Side-chain swaps in a minibinder against a DUF721 domain-containing protein

The target is a bacterial DUF721 domain-containing protein: MATPPVNRRHHAVSLQQAAQESPTLARLTELARDSAERLEAVQPLIPEALRSAVKPGPIDATTWCLLVQSNAAAAKLRQLLPALAAHLRSQGWEISAVRLKVQINREP

Starting binder: SPALESLILKLQIAAFYGIKLDRSVIEEMLSGLDLEEVKEELKRQLREFDFDEETRKVFRKVIKVAEELL

This is the structural model for those sequences.
């Protein structure tokens, strides 16, 4: 239970600890870093012309979602997905598939 | 902007996993960012792309916090 000293003025350090006690942000940062690292690892396998259309996306268990901002890029990337997954597995990621999430603009 | 792209990715992950973002976490995520730029980019994302409802809720919540901090 509570064993804190009677003097609470050391809360200046506690304010820093409270800021450091954001496990939600730490978890999001870690997941975002993992996704970005996967994209970086597969960049050499992605044709240079398509790289600007690709963004890292969420990881769902062993499936990594790759975000794509056009249907044309998505069509070309679909042929590469098995190779991207295999490459990531060779690098140590536990991954069963890479899937595309197409973020189409101008949806009615 | 790499910082905005990182923010957007984190928000999509939060929506995907159902991670609740309270105000203090959102303020921490926005720390050091240009709040006008965040607001404008998230609004652009919502206009330009077809997100699911959970992602839209997260983006709107962050926009609201950014507006209140401005």

All structures here are computed, so every effect on binding is a prediction, not a measurement.

Problem: Binder E48, in helix 3, makes backbone hydrogen bonds with target N105 and R106. What does E48I do?

Solution: The modelled interface improves, and this variant becomes the template, the design that subsequent swaps build on. I48 keeps the R106 bond, and binder D50 now rests against target I104. The bond needs only backbone atoms, so the acid is probably dispensable.

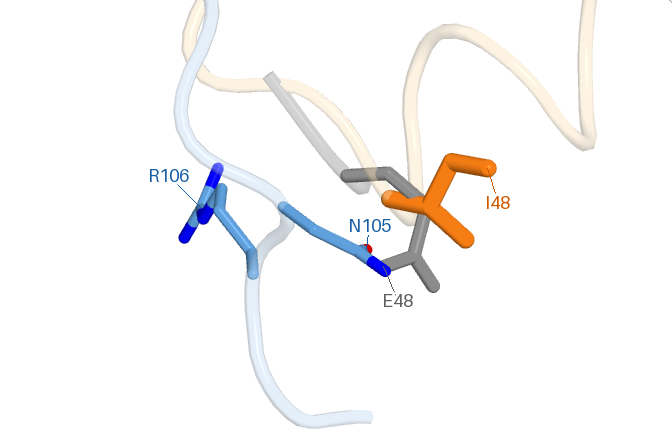
E48I, with the old side chain gray, the new one orange, and target N105 and R106 blue. The close-ups each come from a single predicted structure, whose polar contacts are dashed; the text follows the consensus of the predictions, so the two can differ.

Problem: In helix 1, binder L9 sits against target A32, P56 and G57. How does L9Y fare?

Solution: It is predicted to impair binding severely. Tyrosine keeps those contacts and hydrogen-bonds to target S35 and the P56 and G57 backbone, but binder I13 loses target A32. The ring may crowd its neighbours.

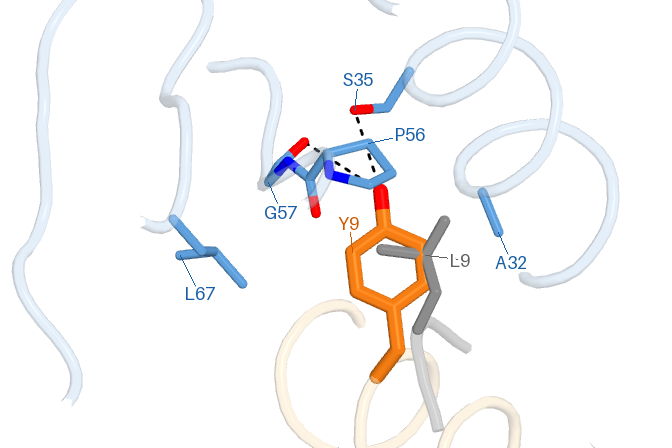
L9Y beside target A32, S35, P56 and G57.

Problem: The binder's loop residue D50 hydrogen-bonds to target I104 and touches R106. What follows from D50K?

Solution: Predicted binding is essentially unchanged, and the template stays. Lysine retains only I104 packing, and the bond from binder I48 to target R106 goes. A new backbone bond from binder R47 to target N105 may compensate.

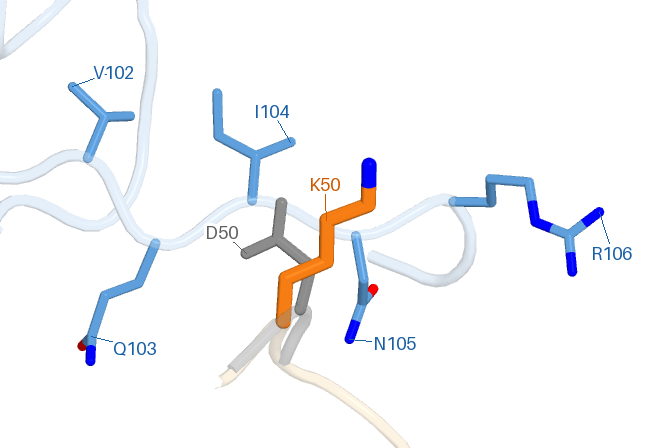
D50K near target I104, N105 and R106.

Problem: Binder Q12, in helix 1, hydrogen-bonds to target Q103. What does Q12T do?

Solution: The modelled interface deteriorates sharply. Threonine merely grazes target L67 and is probably too short to reach Q103.

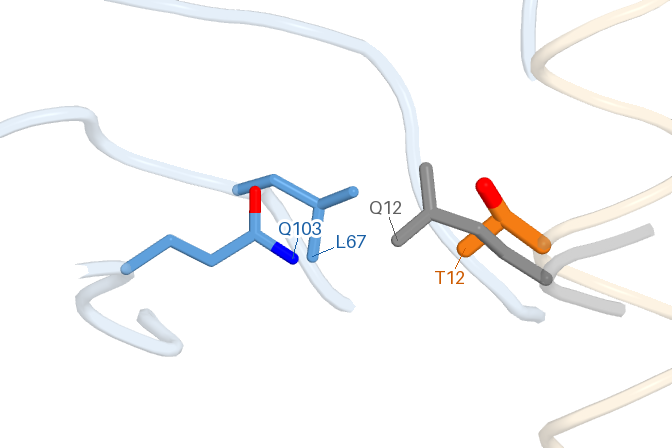
Q12T with target L67 and Q103.

Problem: Binder I48 pairs its backbone with that of target R106. How does I48D compare?

Solution: This swap is predicted to impair binding. The backbone bond disappears, as does binder D50's packing against target I104. A short, charged side chain may favor water over this target loop.

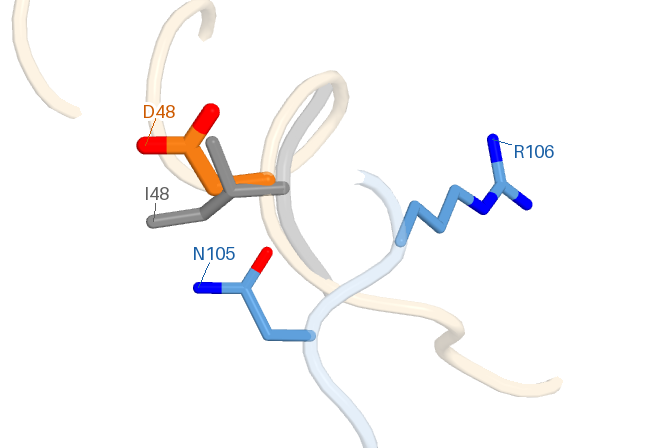
I48D beside target N105 and R106.

Problem: Binder A14, in helix 1, lies against target L28. What happens with A14F?

Solution: The modelled interface deteriorates greatly. Phenylalanine still touches only L28, so the contacts offer no explanation, though the ring may lack room.

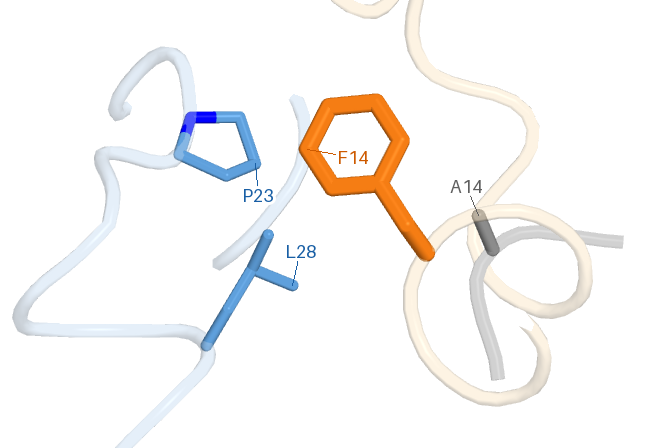
A14F with target P23 and L28.

Problem: Binder Y17, in helix 1, touches target L31 and hydrogen-bonds to the I59 backbone. What does Y17Q do?

Solution: The modelled interface improves greatly, making this variant the template. Glutamine keeps the I59 bond, adds one to target R27 and touches D60, while binder F16 gains target I59 and C65. A slim, neutral amide seems to suit this partly charged spot.

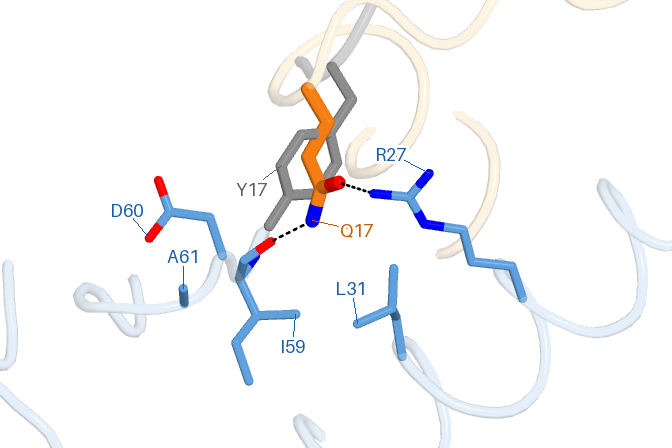
Y17Q among target R27, L31, I59 and D60.

Problem: In the binder's loop, F49 leans on target Q103. What is the effect of F49G?

Solution: Predicted binding holds steady, and the template is retained. Glycine makes no lasting target contact, suggesting that the ring contributes little.

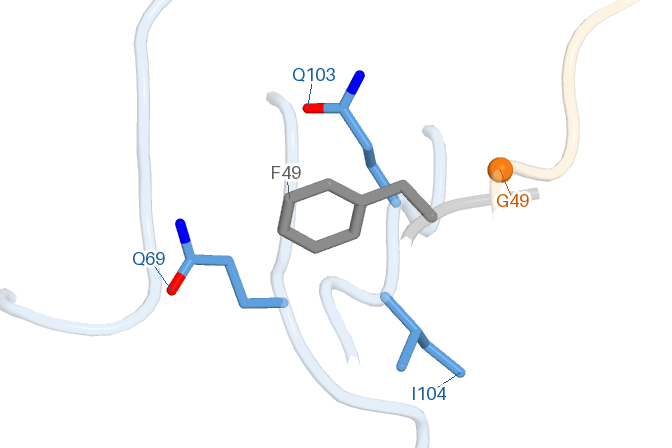
F49G near target Q69, Q103 and I104.

Problem: Binder Q17 hydrogen-bonds to target R27 and I59 and touches D60. How does Q17R fare?

Solution: The swap is predicted to impair binding. Arginine touches target L31 but loses those hydrogen bonds and brings its positive charge close to R27, which probably repels it.

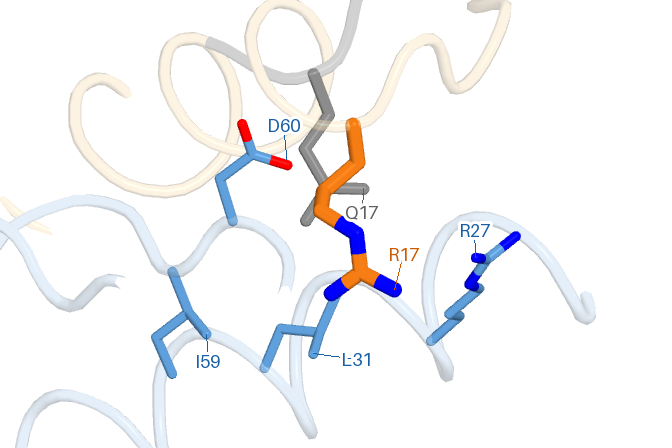
Q17R among target R27, L31, I59 and D60.

Problem: Binder F49 contacts target Q103, while binder D50 now just brushes target I104. What does F49R/D50E do?

Solution: The modelled interface is about as good as before, and neither swap is kept. R49 hydrogen-bonds to target Q103 and touches N105, while E50 skims Q103. These loop positions appear tolerant.

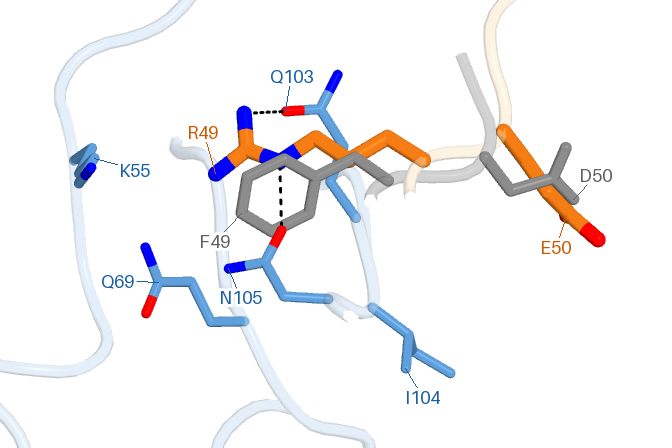
F49R/D50E beside target Q103, I104 and N105.

Problem: In helix 1, binder K10 lies along target L28, T29 and A32, hydrogen-bonding to T29, and binder Q12 now touches target P58. What follows from K10S/Q12S?

Solution: The modelled interface deteriorates. Both serines hardly reach the target, and a new salt bridge from binder R44 to target E107 does not compensate. Lost reach is the likely cause, though neither swap is isolated.

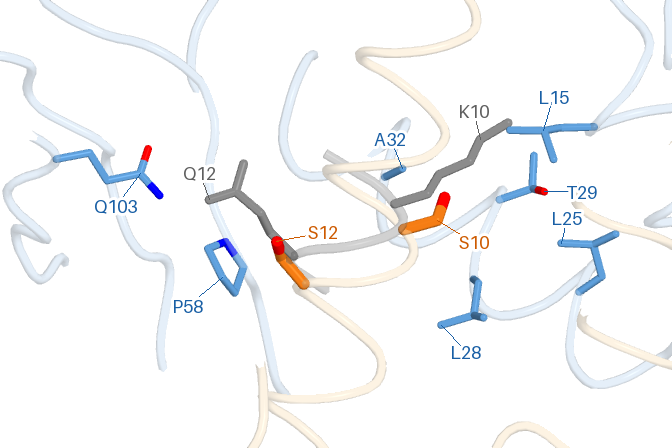
K10S/Q12S with target L28, T29, A32 and P58.

Problem: Binder L9 meets target A32, P56 and G57, and the binder's loop residue I19 meets target R27. What does L9W/I19Y do?

Solution: The pair is predicted to impair binding greatly. W9 touches target A36 and P56, Y19 spreads over target T24, R27, L28 and L31, and binder F16 loses target I59, D60 and C65 for L67 and K101. Bulk from either swap may displace helix 1.

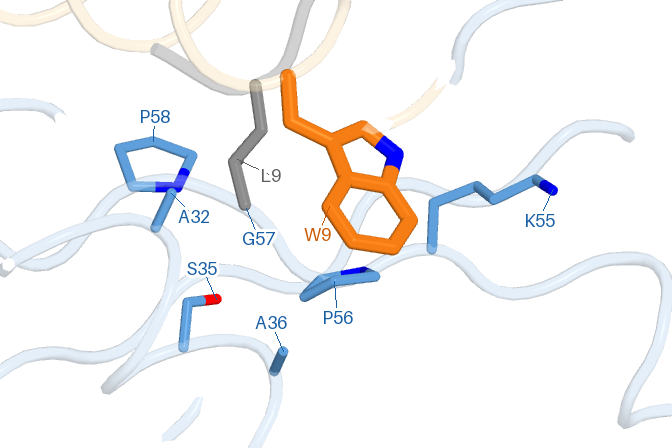
L9W near target A32, A36, P56 and G57.

Problem: Binder I48 has its backbone bond to target R106. What happens with I48H?

Solution: Predicted binding scarcely moves, so isoleucine stays. Histidine preserves the bond and adds contact with target E107, apparently too little to matter.

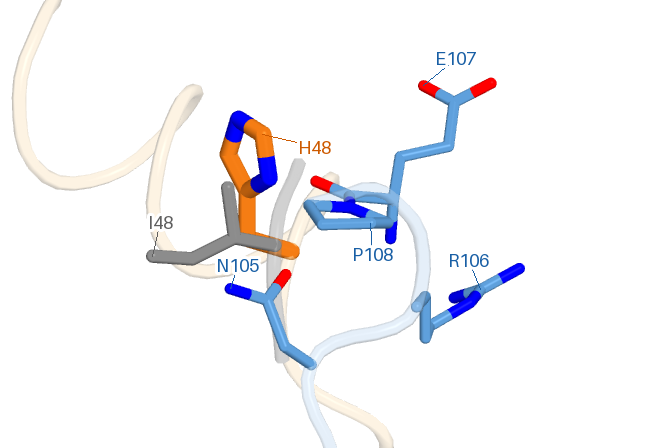
I48H alongside target R106, E107 and P108.

Problem: Binder I48 bonds to the backbone of target R106, and binder F49 touches target Q103. How does I48Y/F49V fare?

Solution: Together they are predicted to improve binding, and both enter the template. Y48 keeps the bond and lies along target R106, E107 and P108, while V49 touches target Q103 and N105. Binder R44 gains a salt bridge to target E107, and binder D50 a hydrogen bond to target I104. Broader coverage of this loop probably helps, but neither swap can be credited alone.

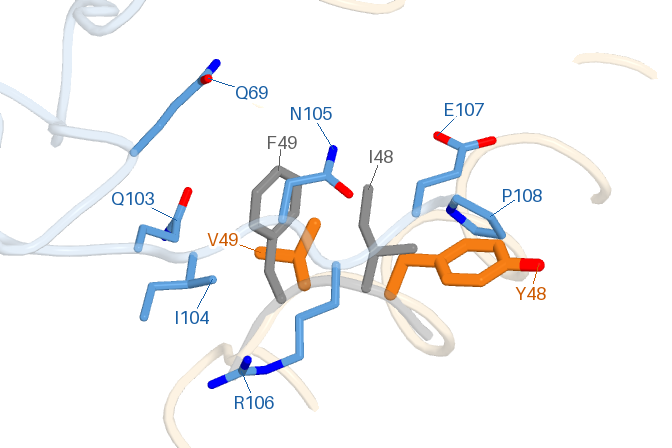
I48Y/F49V along target Q103 through P108.

Problem: The binder's loop residue F51 rests on target Q103. What does F51A do?

Solution: The modelled interface deteriorates. Alanine has no stable target contact, binder Q12 loses its bond to target Q103, and binder R44 loses target E107. The ring may brace this region.

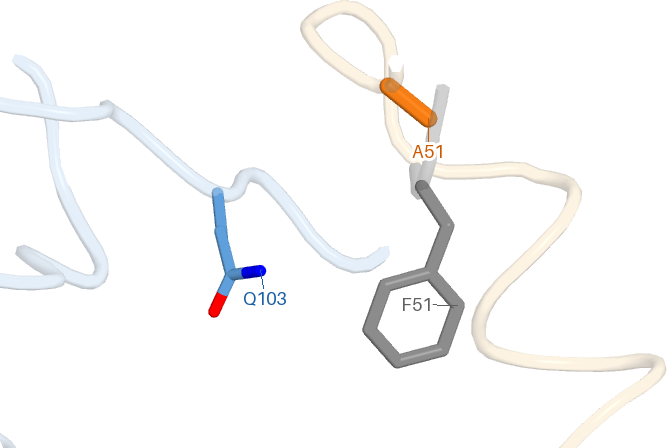
F51A beside target Q103.

Problem: Binder F16, in helix 1, covers target P58, I59, D60 and C65. How does F16Y compare?

Solution: Predicted binding is much the same, and phenylalanine stays. Tyrosine gains a hydrogen bond to target R99 but loses I59, possibly an even trade.

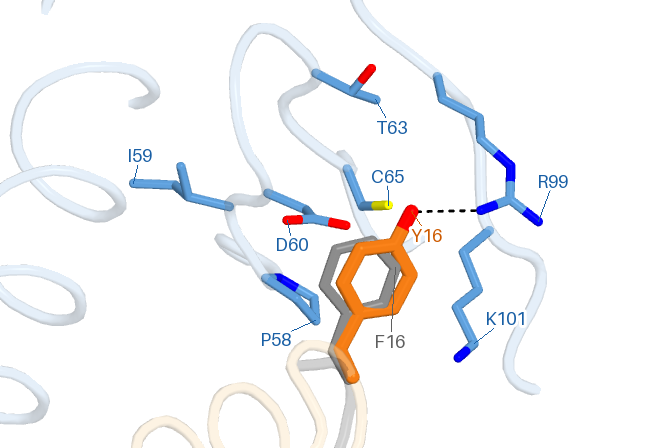
F16Y among target P58, I59, D60, C65 and R99.

Problem: Binder E28, in helix 2, hydrogen-bonds to target S22 and touches L25, and binder R44, in helix 3, forms a salt bridge with target E107. What follows from E28D/R44Y?

Solution: This variant is predicted to impair binding. The shorter D28 only grazes the target, Y44 trades the salt bridge for a hydrogen bond to target N105, and binder Y48 loses its bond to target R106. Either swap could be responsible.

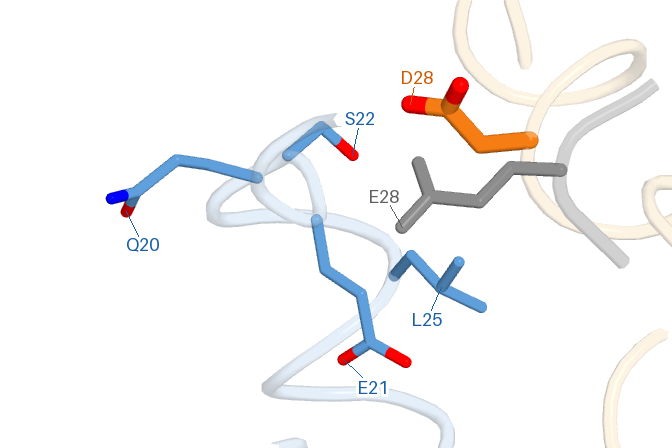
E28D near target E21, S22 and L25.

Problem: In helix 1, binder L9 contacts target A32, P56 and G57, and binder I13 contacts target L28, L31, A32 and I59. What does L9W/I13M do?

Solution: The modelled interface deteriorates sharply. W9 adds target L31, S35 and a bond to the P56 backbone, and M13 exchanges target A32 for P58. However, binder F16 loses target I59 and C65, and binder Q17 its bond to target R27. Crowding at position 9 would fit the earlier variants, though M13 may contribute.

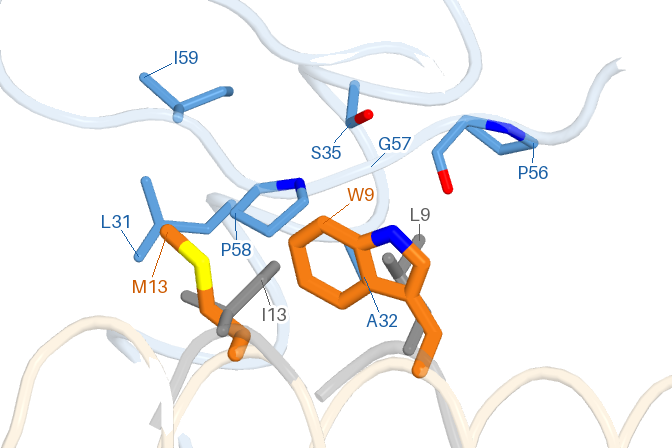
L9W/I13M with target L31, A32, S35, P56 and P58.

The best design carries Y17Q/I48Y/F49V and is predicted to bind far better than the starting binder: SPALESLILKLQIAAFQGIKLDRSVIEEMLSGLDLEEVKEELKRQLRYVDFDEETRKVFRKVIKVAEELL

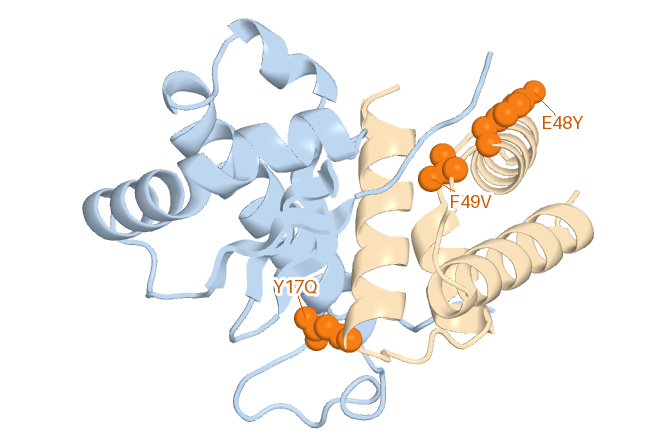
The final complex, with the target pale blue, the binder pale orange and the side chains that differ from the start as orange spheres.

The predictions favor a binder whose helix 1 fits closely between the target's helix, around L28 and A32, and its P56 to D60 strand. That means leucine at binder position 9, isoleucine at 13, a small residue at 14 and an aromatic ring at 16. Long polar side chains supply the hydrogen bonds: binder K10 to target T29, Q12 to target Q103, Q17 to target R27 and I59, and, from helix 2, E28 to target S22.

Along the target's Q103 to P108 loop, the models favor backbone pairing at binder position 48, Y48 together with V49, a ring at 51 and R44 facing target E107, while binder positions 49 and 50 are permissive. They disfavor aromatic bulk at 9 or 14, positive charge at 17, acids at 48 and shortening the polar side chains that reach the target. Added contacts need not improve predicted binding when neighbouring residues lose theirs.